User: The target is the FlgN protein from Eubacteriales: MGAFPNAVLRIIDLLAEKRDYFALYEQASLEMLSCESDGLEEKLERRAVIIDRIDSLDAQIDEACDNQPLYCRAARAVCGRGELPEEWKPVFDCAMQIRAIAGRLPDIDLQIQMRLEQERDMAMEQIKSNNRGQNAQAAKYYSAMVGGAAPRPGRFGSA
The starting binder is a nanobody: QVQLQESGGGLVQPGGSLRLSCAASGSISSLNRMGWYRQAPGKQREQVATILDSGSTLYADSVKGRFTISRDNAKNTVYLQMNSLKPEDTAVYYCNARRRAISSSGPDSWGQGTQVTVSS

In silico complex, binder last:
Amino acid sequence: MGAFPNAVLRIIDLLAEKRDYFALYEQASLEMLSCESDGLEEKLERRAVIIDRIDSLDAQIDEACDNQPLYCRAARAVCGRGELPEEWKPVFDCAMQIRAIAGRLPDIDLQIQMRLEQERDMAMEQIKSNNRGQNAQAAKYYSAMVGGAAPRPGRFGSA
Amino acid sequence: QVQLQESGGGLVQPGGSLRLSCAASGSISSLNRMGWYRQAPGKQREQVATILDSGSTLYADSVKGRFTISRDNAKNTVYLQMNSLKPEDTAVYYCNARRRAISSSGPDSWGQGTQVTVSS
Repeated sequence: MGAFPNAVLRIIDLLAEKRDYFALYEQASLEMLSCESDGLEEKLERRAVIIDRIDSLDAQIDEACDNQPLYCRAARAVCGRGELPEEWKPVFDCAMQIRAIAGRLPDIDLQIQMRLEQERDMAMEQIKSNNRGQNAQAAKYYSAMVGGAAPRPGRFGSA
Repeated sequence: QVQLQESGGGLVQPGGSLRLSCAASGSISSLNRMGWYRQAPGKQREQVATILDSGSTLYADSVKGRFTISRDNAKNTVYLQMNSLKPEDTAVYYCNARRRAISSSGPDSWGQGTQVTVSS
């Protein structure tokens, strides 16, 4: 196969998969705004798996671009569309779809952070109330809960 | 897995035209891309034309200006209009599709192929 058409199609396939994972990440994030408190850990885990998959796809995209700077920049839509040969313009356009999804994530991530802080504050208030009635069991239970990590804000919003 | 059925191949004189069709067993609007590859005896299979879910098209240099890929979502069919055919276009032509994939990435689906022979 000619390297020219095959490289572009391979990158488009990788970007389409990345786009689909970004959509799944966004969906999981939106679900975290409305799900029951005991569903939050699963969604955080799902988001972490999605991030790992996206990182793997980015590595494969960089390899497929053969480290050529313009084409690597096209795959991230961080170049001028008009600078590109015609066959690379669909690569840029696919990357722009991903940037559109990524651009929506920071606002959702802030809302998730606010929810997680609210859930943590409510749990701490319940512990304080129980401790005035003095129950070391509640403190032990709460310590087991506190291991949940907040999402890292800005991971996808630094464009 | 989508099933693909090619038709429209045959024998044609140099300078002639053929139109290949590829019917899919399901909605093509849910596919990431569809396209045509070809393989001549003793050669590697090569990409000929591709149409993306966006409608954007890609062509091999050897067929640009002579071949046109198009699709009809209502008929779940992709076409390859081949004009100004040359003996060098003689090959088995394969329809190909790639499903939009979550997790395991849908593998490519291939038709059985249709022979195109350009000879006087």
Where does it sit?

Model: On a mostly helical surface. Numbering runs sequentially along each chain, without an antibody scheme. Binder Arg33 and Arg98 form salt bridges with target Asp13, binder Arg100 with target Asp20, and binder Asp53 with target Arg19. The CDR2 loop also covers a hydrophobic patch around target Val8, Ile12 and Pro90. All structures and outcomes here come from computation, not experiment.

User: What happens on changing arginine 100 to leucine, in CDR3?

Model: The design is less likely to bind, by the model. Leucine still rests against target Asp20 but has no charge to maintain the salt bridge. Binder Ala101 gains contact with target Glu17, and the like-charge pairing with target Arg19 disappears, yet the bridge seems worth more than both.

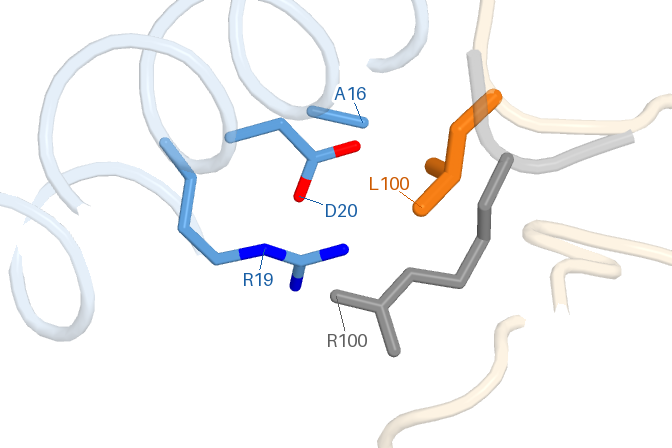
Arginine 100 to leucine near target Arg19 and Asp20, with the old side chain gray, the new one orange and target residues blue. These views use one predicted model apiece and draw its polar contacts as dashes; the text counts only contacts that most of the models share.

User: How about arginine 98 to asparagine, serine 103 to aspartate and serine 105 to phenylalanine, all in CDR3?

Model: The model rates binding as less likely. Asn98 only grazes target Asp13, where arginine makes a salt bridge. Phe105 settles against Asp13 without complementing its charge, and Asp103 brings a negative charge near target Glu17. Poorer charge matching is a plausible cause, though no mutation is isolated.

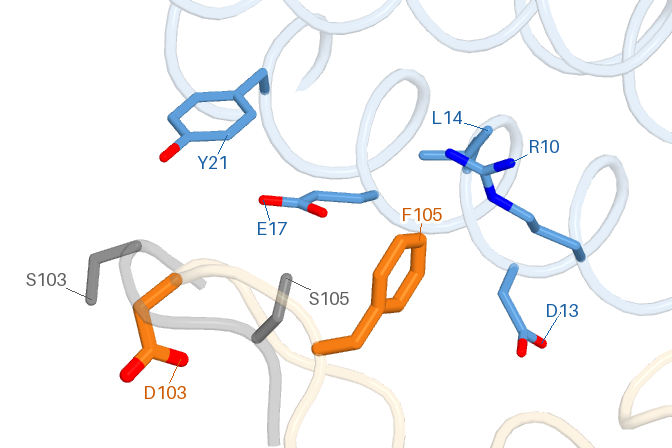
Serine 103 to aspartate and serine 105 to phenylalanine, with target Asp13, Glu17 and Tyr21.

User: And arginine 33 to leucine in CDR1, with alanine 101 to leucine and serine 103 to arginine in CDR3?

Model: Binding becomes far less likely, by the model, and no reliable placement emerges. Leucine cannot reproduce Arg33's salt bridge to target Asp13, which may matter more than the faint original contacts of positions 101 and 103.

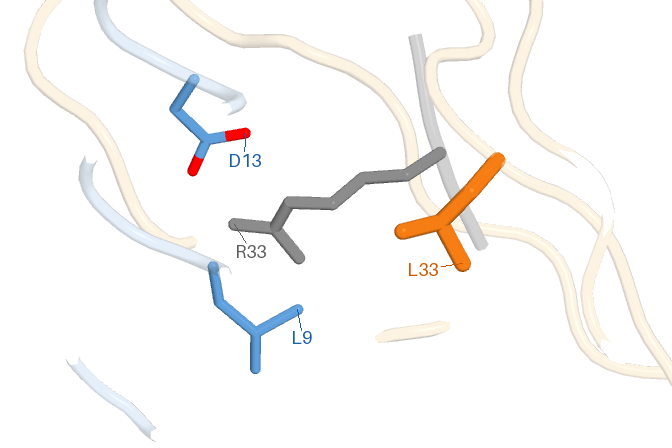
Arginine 33 to leucine, with target Leu9 and Asp13.

User: What of asparagine 32 to lysine and arginine 33 to lysine in CDR1, plus serine 105 to isoleucine?

Model: This variant is predicted to be far less likely to bind. Originally, Asn32 brushes target Asp13, Ala16 and Arg19, and Ser105 brushes target Glu17. The variant's position is too uncertain to read new contacts, but keeping a positive charge at 33 evidently does not suffice in this combination.

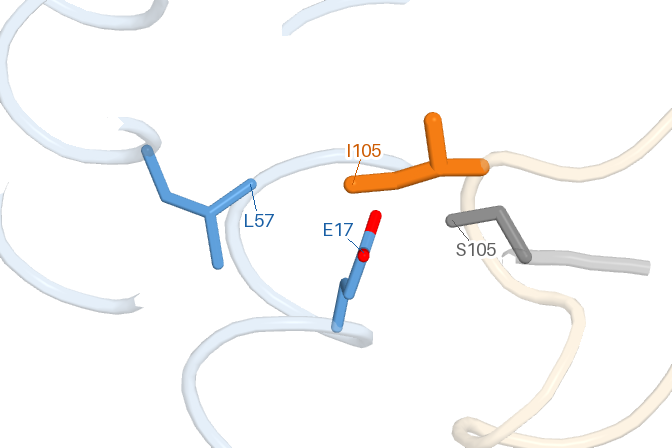
Serine 105 to isoleucine, overlaid on the earlier design's pose, with target Glu17 and Leu57.

User: What does arginine 33 to lysine do alone?

Model: It makes binding less likely, by the model, though the drop is smaller. Lys33 retains the salt bridge to target Asp13 but no longer lies against target Leu9. Arginine's longer side chain and flat, charged tip may serve both neighbours better.

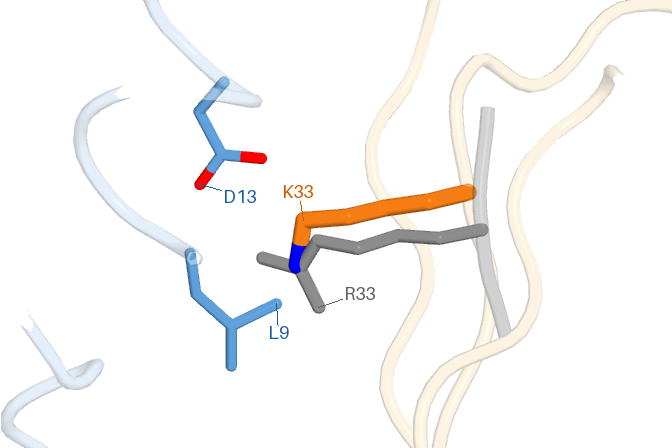
Arginine 33 to lysine, beside target Leu9 and Asp13.

User: How does asparagine 32 to leucine fare with serine 103 to glycine and aspartate 108 to leucine in CDR3?

Model: The modelled likelihood of binding is about the same, so the starting nanobody remains the best design so far. Leu32 fits more closely against target Asp13 and Ala16, and the Gly103 backbone hydrogen-bonds to target Glu17 and Tyr21. Position 108 has no lasting contact either way. The added contacts bring no evident net benefit.

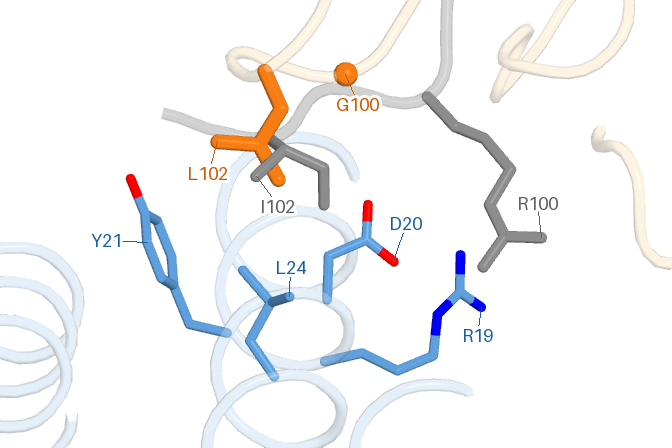
Asparagine 32 to leucine, with target Asp13, Ala16 and Arg19.

User: And arginine 33 to serine, arginine 100 to glycine and isoleucine 102 to leucine?

Model: The model finds this far less likely to bind and cannot place it dependably. Serine and glycine cannot make the salt bridges to target Asp13 and Asp20, a probable reason. Whether Leu102 preserves isoleucine's contacts with target Asp20 and Leu24 is unknown.

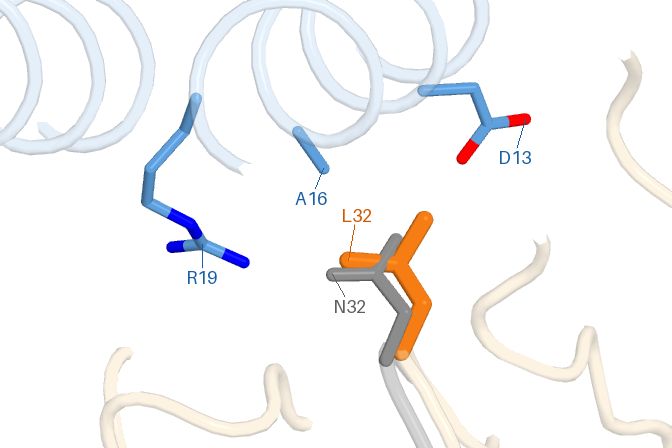
Isoleucine 102 to leucine and arginine 100 to glycine, with target Asp20 and Leu24.

User: What about serine 54 to asparagine, in CDR2?

Model: By the model, this is more likely to bind, and it becomes the best design so far. Ser54 has no consistent partner, whereas Asn54 lies against target Gln97. The longer polar side chain probably helps by reaching a polar neighbour that serine misses.

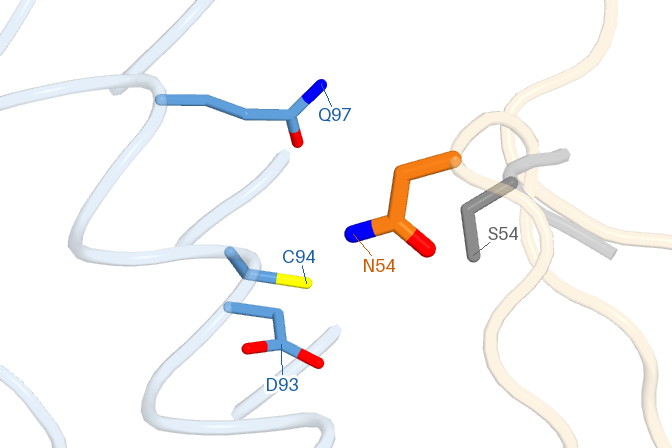
Serine 54 to asparagine, with target Asp93, Cys94 and Gln97.

User: With Asn54 kept, what follows from arginine 33 to lysine, tyrosine 59 to arginine in CDR2 and serine 105 to threonine?

Model: A design far less likely to bind, by the model, with no trustworthy arrangement on the target. Beforehand, Tyr59 only skims target Phe4 and Ser105 has no stable contact. Lys33 is already unfavorable alone, and the larger drop here suggests that the other mutations add to the cost.

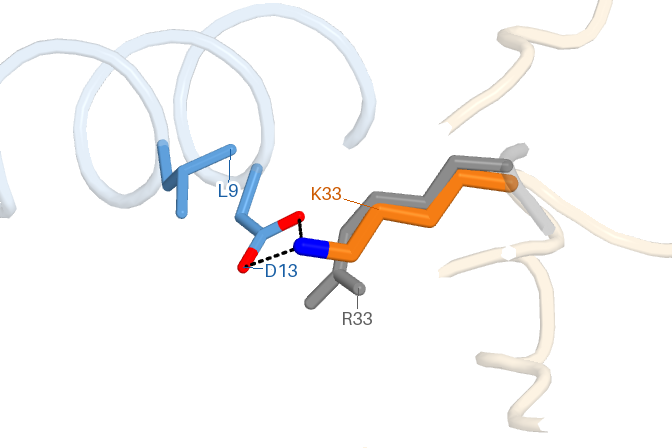
Arginine 33 to lysine, shown with target Leu9 and Asp13.

User: How about asparagine 32 to serine and aspartate 108 to glutamate?

Model: Binding is more likely in the model, and both carry forward. Ser32 keeps a light touch on target Ala16 while withdrawing from target Arg19 and Asp20. Binder Arg33 regains its contact with target Leu9, absent in the previous best, perhaps because its smaller neighbour leaves room. Glu108 approaches the similarly charged target Asp13, so the contacts explain the gain only partly.

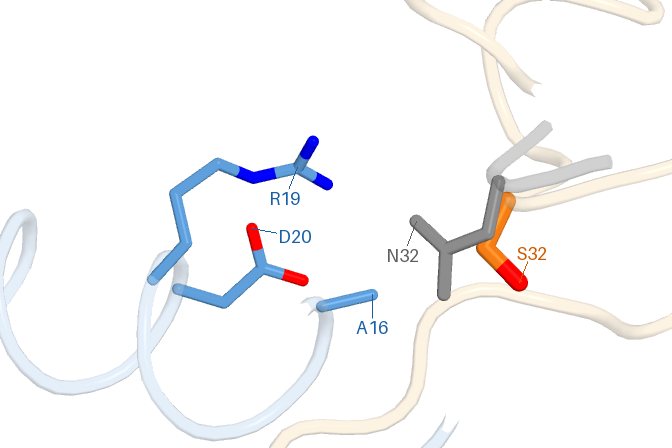
Asparagine 32 to serine, with target Ala16, Arg19 and Asp20.

User: In CDR3, what about arginine 99 to proline, alanine 101 to arginine and isoleucine 102 to alanine?

Model: Together they make binding more likely, by the model, giving a new best design so far. Arg101 presses against target Glu17, which alanine only grazes, and its charge should suit that acidic spot. Ala102 retains target Asp20 and Tyr21 but loses Leu24 and a backbone hydrogen bond to Tyr21. Binder Leu58 also loses target Glu87. Position 99 has no persistent contact, though proline might stiffen the loop. Credit belongs to the set.

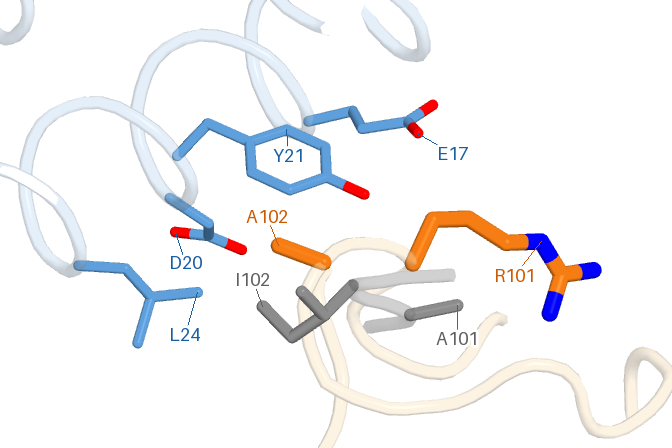
Isoleucine 102 to alanine and alanine 101 to arginine, with target Glu17, Asp20, Tyr21 and Leu24.

User: From there, what of serine 32 to leucine, alanine 102 to proline and glutamate 108 to aspartate?

Model: The model judges that less likely to bind. Leu32 rests on target Asp13 and Ala16, while binder Arg33 loses target Leu9, possibly through crowding. Pro102 keeps alanine's partners, and Asp108 leaves the vicinity of target Asp13. Since Leu32 also appears in the neutral trial, it cannot clearly take the blame.

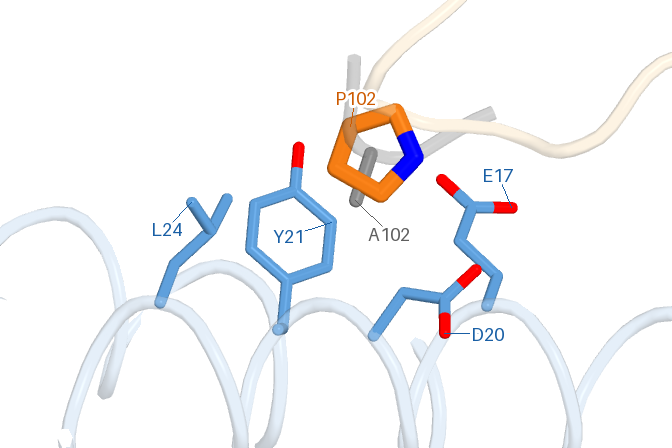
Alanine 102 to proline, near target Asp20 and Tyr21.

User: And arginine 33 to asparagine with arginine 100 to glutamine?

Model: Far less likely to bind, says the model. Asn33 offers target Asp13 a hydrogen bond in place of a salt bridge, and Gln100 scarcely reaches target Asp20. The binder shifts, gaining contacts with target Val8, Leu9 and Asp13 through other residues, but Asn54 loses target Gln97 and Ala102 loses Asp20. Neutral amides appear to be poor substitutes for this pair of charges.

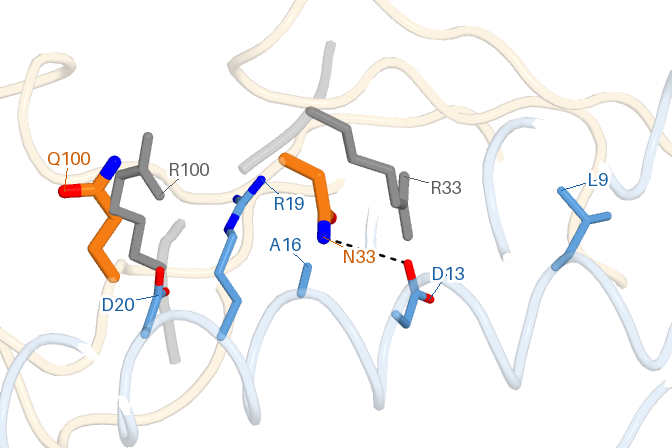
Arginine 33 to asparagine and arginine 100 to glutamine, with target Leu9, Asp13 and Asp20.

User: What about aspartate 53 to glutamate and serine 56 to glycine in CDR2, plus alanine 102 to phenylalanine?

Model: The predicted chance of binding falls sharply. Glu53 keeps the salt bridge to target Arg19 and Phe102 adds target Leu24, while binder Leu58 gains target Val8 and Arg101 bridges to target Glu17. The visible loss is position 56's contact with target Pro90. Glycine may also loosen the loop, but the contacts do not account for so large a drop.

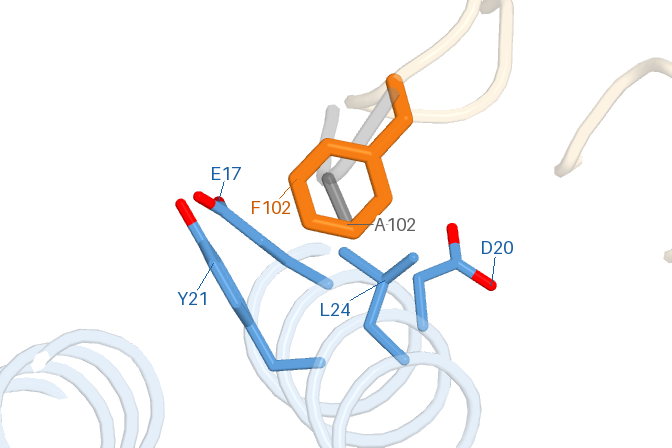
Alanine 102 to phenylalanine, with target Asp20, Tyr21 and Leu24.

User: How do serine 56 to histidine and arginine 101 to lysine fare?

Model: They leave the design less likely to bind, by the model. His56 trades target Pro90 for a hydrogen bond and close contact with target Asp93, while Lys101 stays against target Glu17. Both replacements of Ser56 lose Pro90, hinting that this contact matters, although neither is tested alone.

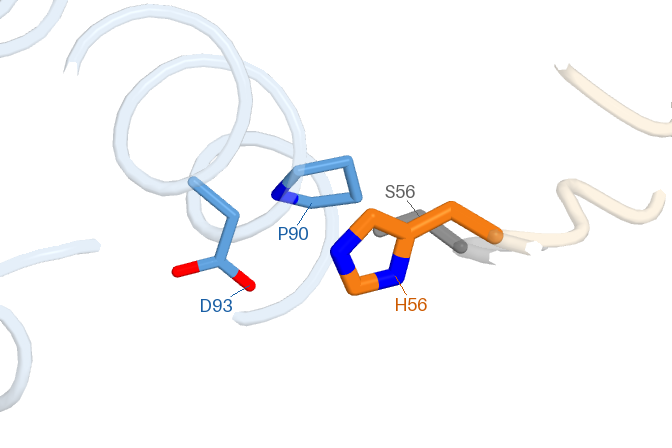
Serine 56 to histidine, with target Pro90 and Asp93.

User: And threonine 50 to proline, leucine 52 to phenylalanine and leucine 58 to phenylalanine, in CDR2?

Model: In the model, binding is less likely. Pro50 sits closer to target Phe4, Phe52 adds target Leu9 to Ile12, and Phe58 adds target Val8 and Leu9. Meanwhile binder Arg33 loses Leu9, and Glu108 is no longer near target Asp13. The rings suit a hydrophobic patch chemically, but may displace Arg33.

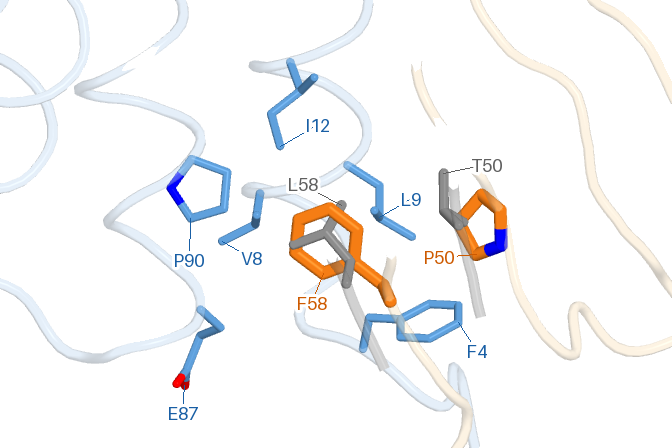
Leucine 58 to phenylalanine and threonine 50 to proline, with target Phe4, Val8, Leu9 and Ile12.

User: Which design is best overall?

Model: The one combining asparagine 32 to serine, serine 54 to asparagine, arginine 99 to proline, alanine 101 to arginine, isoleucine 102 to alanine and aspartate 108 to glutamate. By the model, it is far more likely to bind than the start, and its interface is confidently predicted.
Its sequence is: QVQLQESGGGLVQPGGSLRLSCAASGSISSLSRMGWYRQAPGKQREQVATILDNGSTLYADSVKGRFTISRDNAKNTVYLQMNSLKPEDTAVYYCNARPRRASSSGPESWGQGTQVTVSS

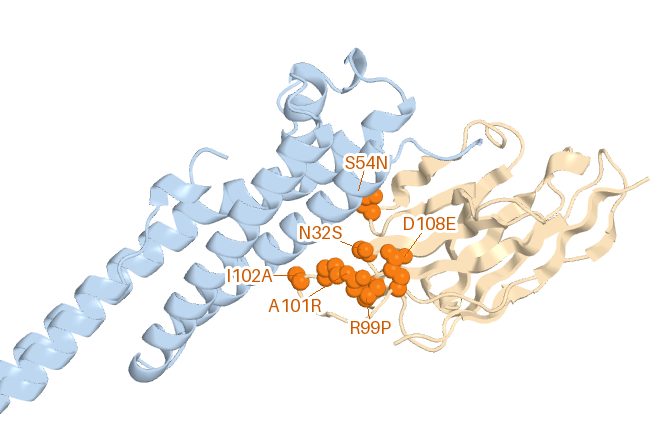
The final complex, with the target pale blue, the binder pale orange and side chains that differ from the start as orange spheres.

User: What does this target want from a binder?

Model: The predictions favor arginines facing its acidic residues: binder 33 and 98 at target Asp13, 100 at Asp20 and 101 at Glu17. Single mutations support 33 and 100 most directly. Binder Asp53 supplies the opposite charge for target Arg19.

They also favor asparagine at binder 54 for target Gln97 and, more tentatively, leucines at 52 and 58 over target Phe4, Ile12 and Pro90, serine at 56 beside Pro90, and small residues at 32 and 102.

Avoid neutralizing the bridging arginines or putting lysine at 33, and be wary of extra bulk in CDR2, where added contacts do not bring better predicted binding.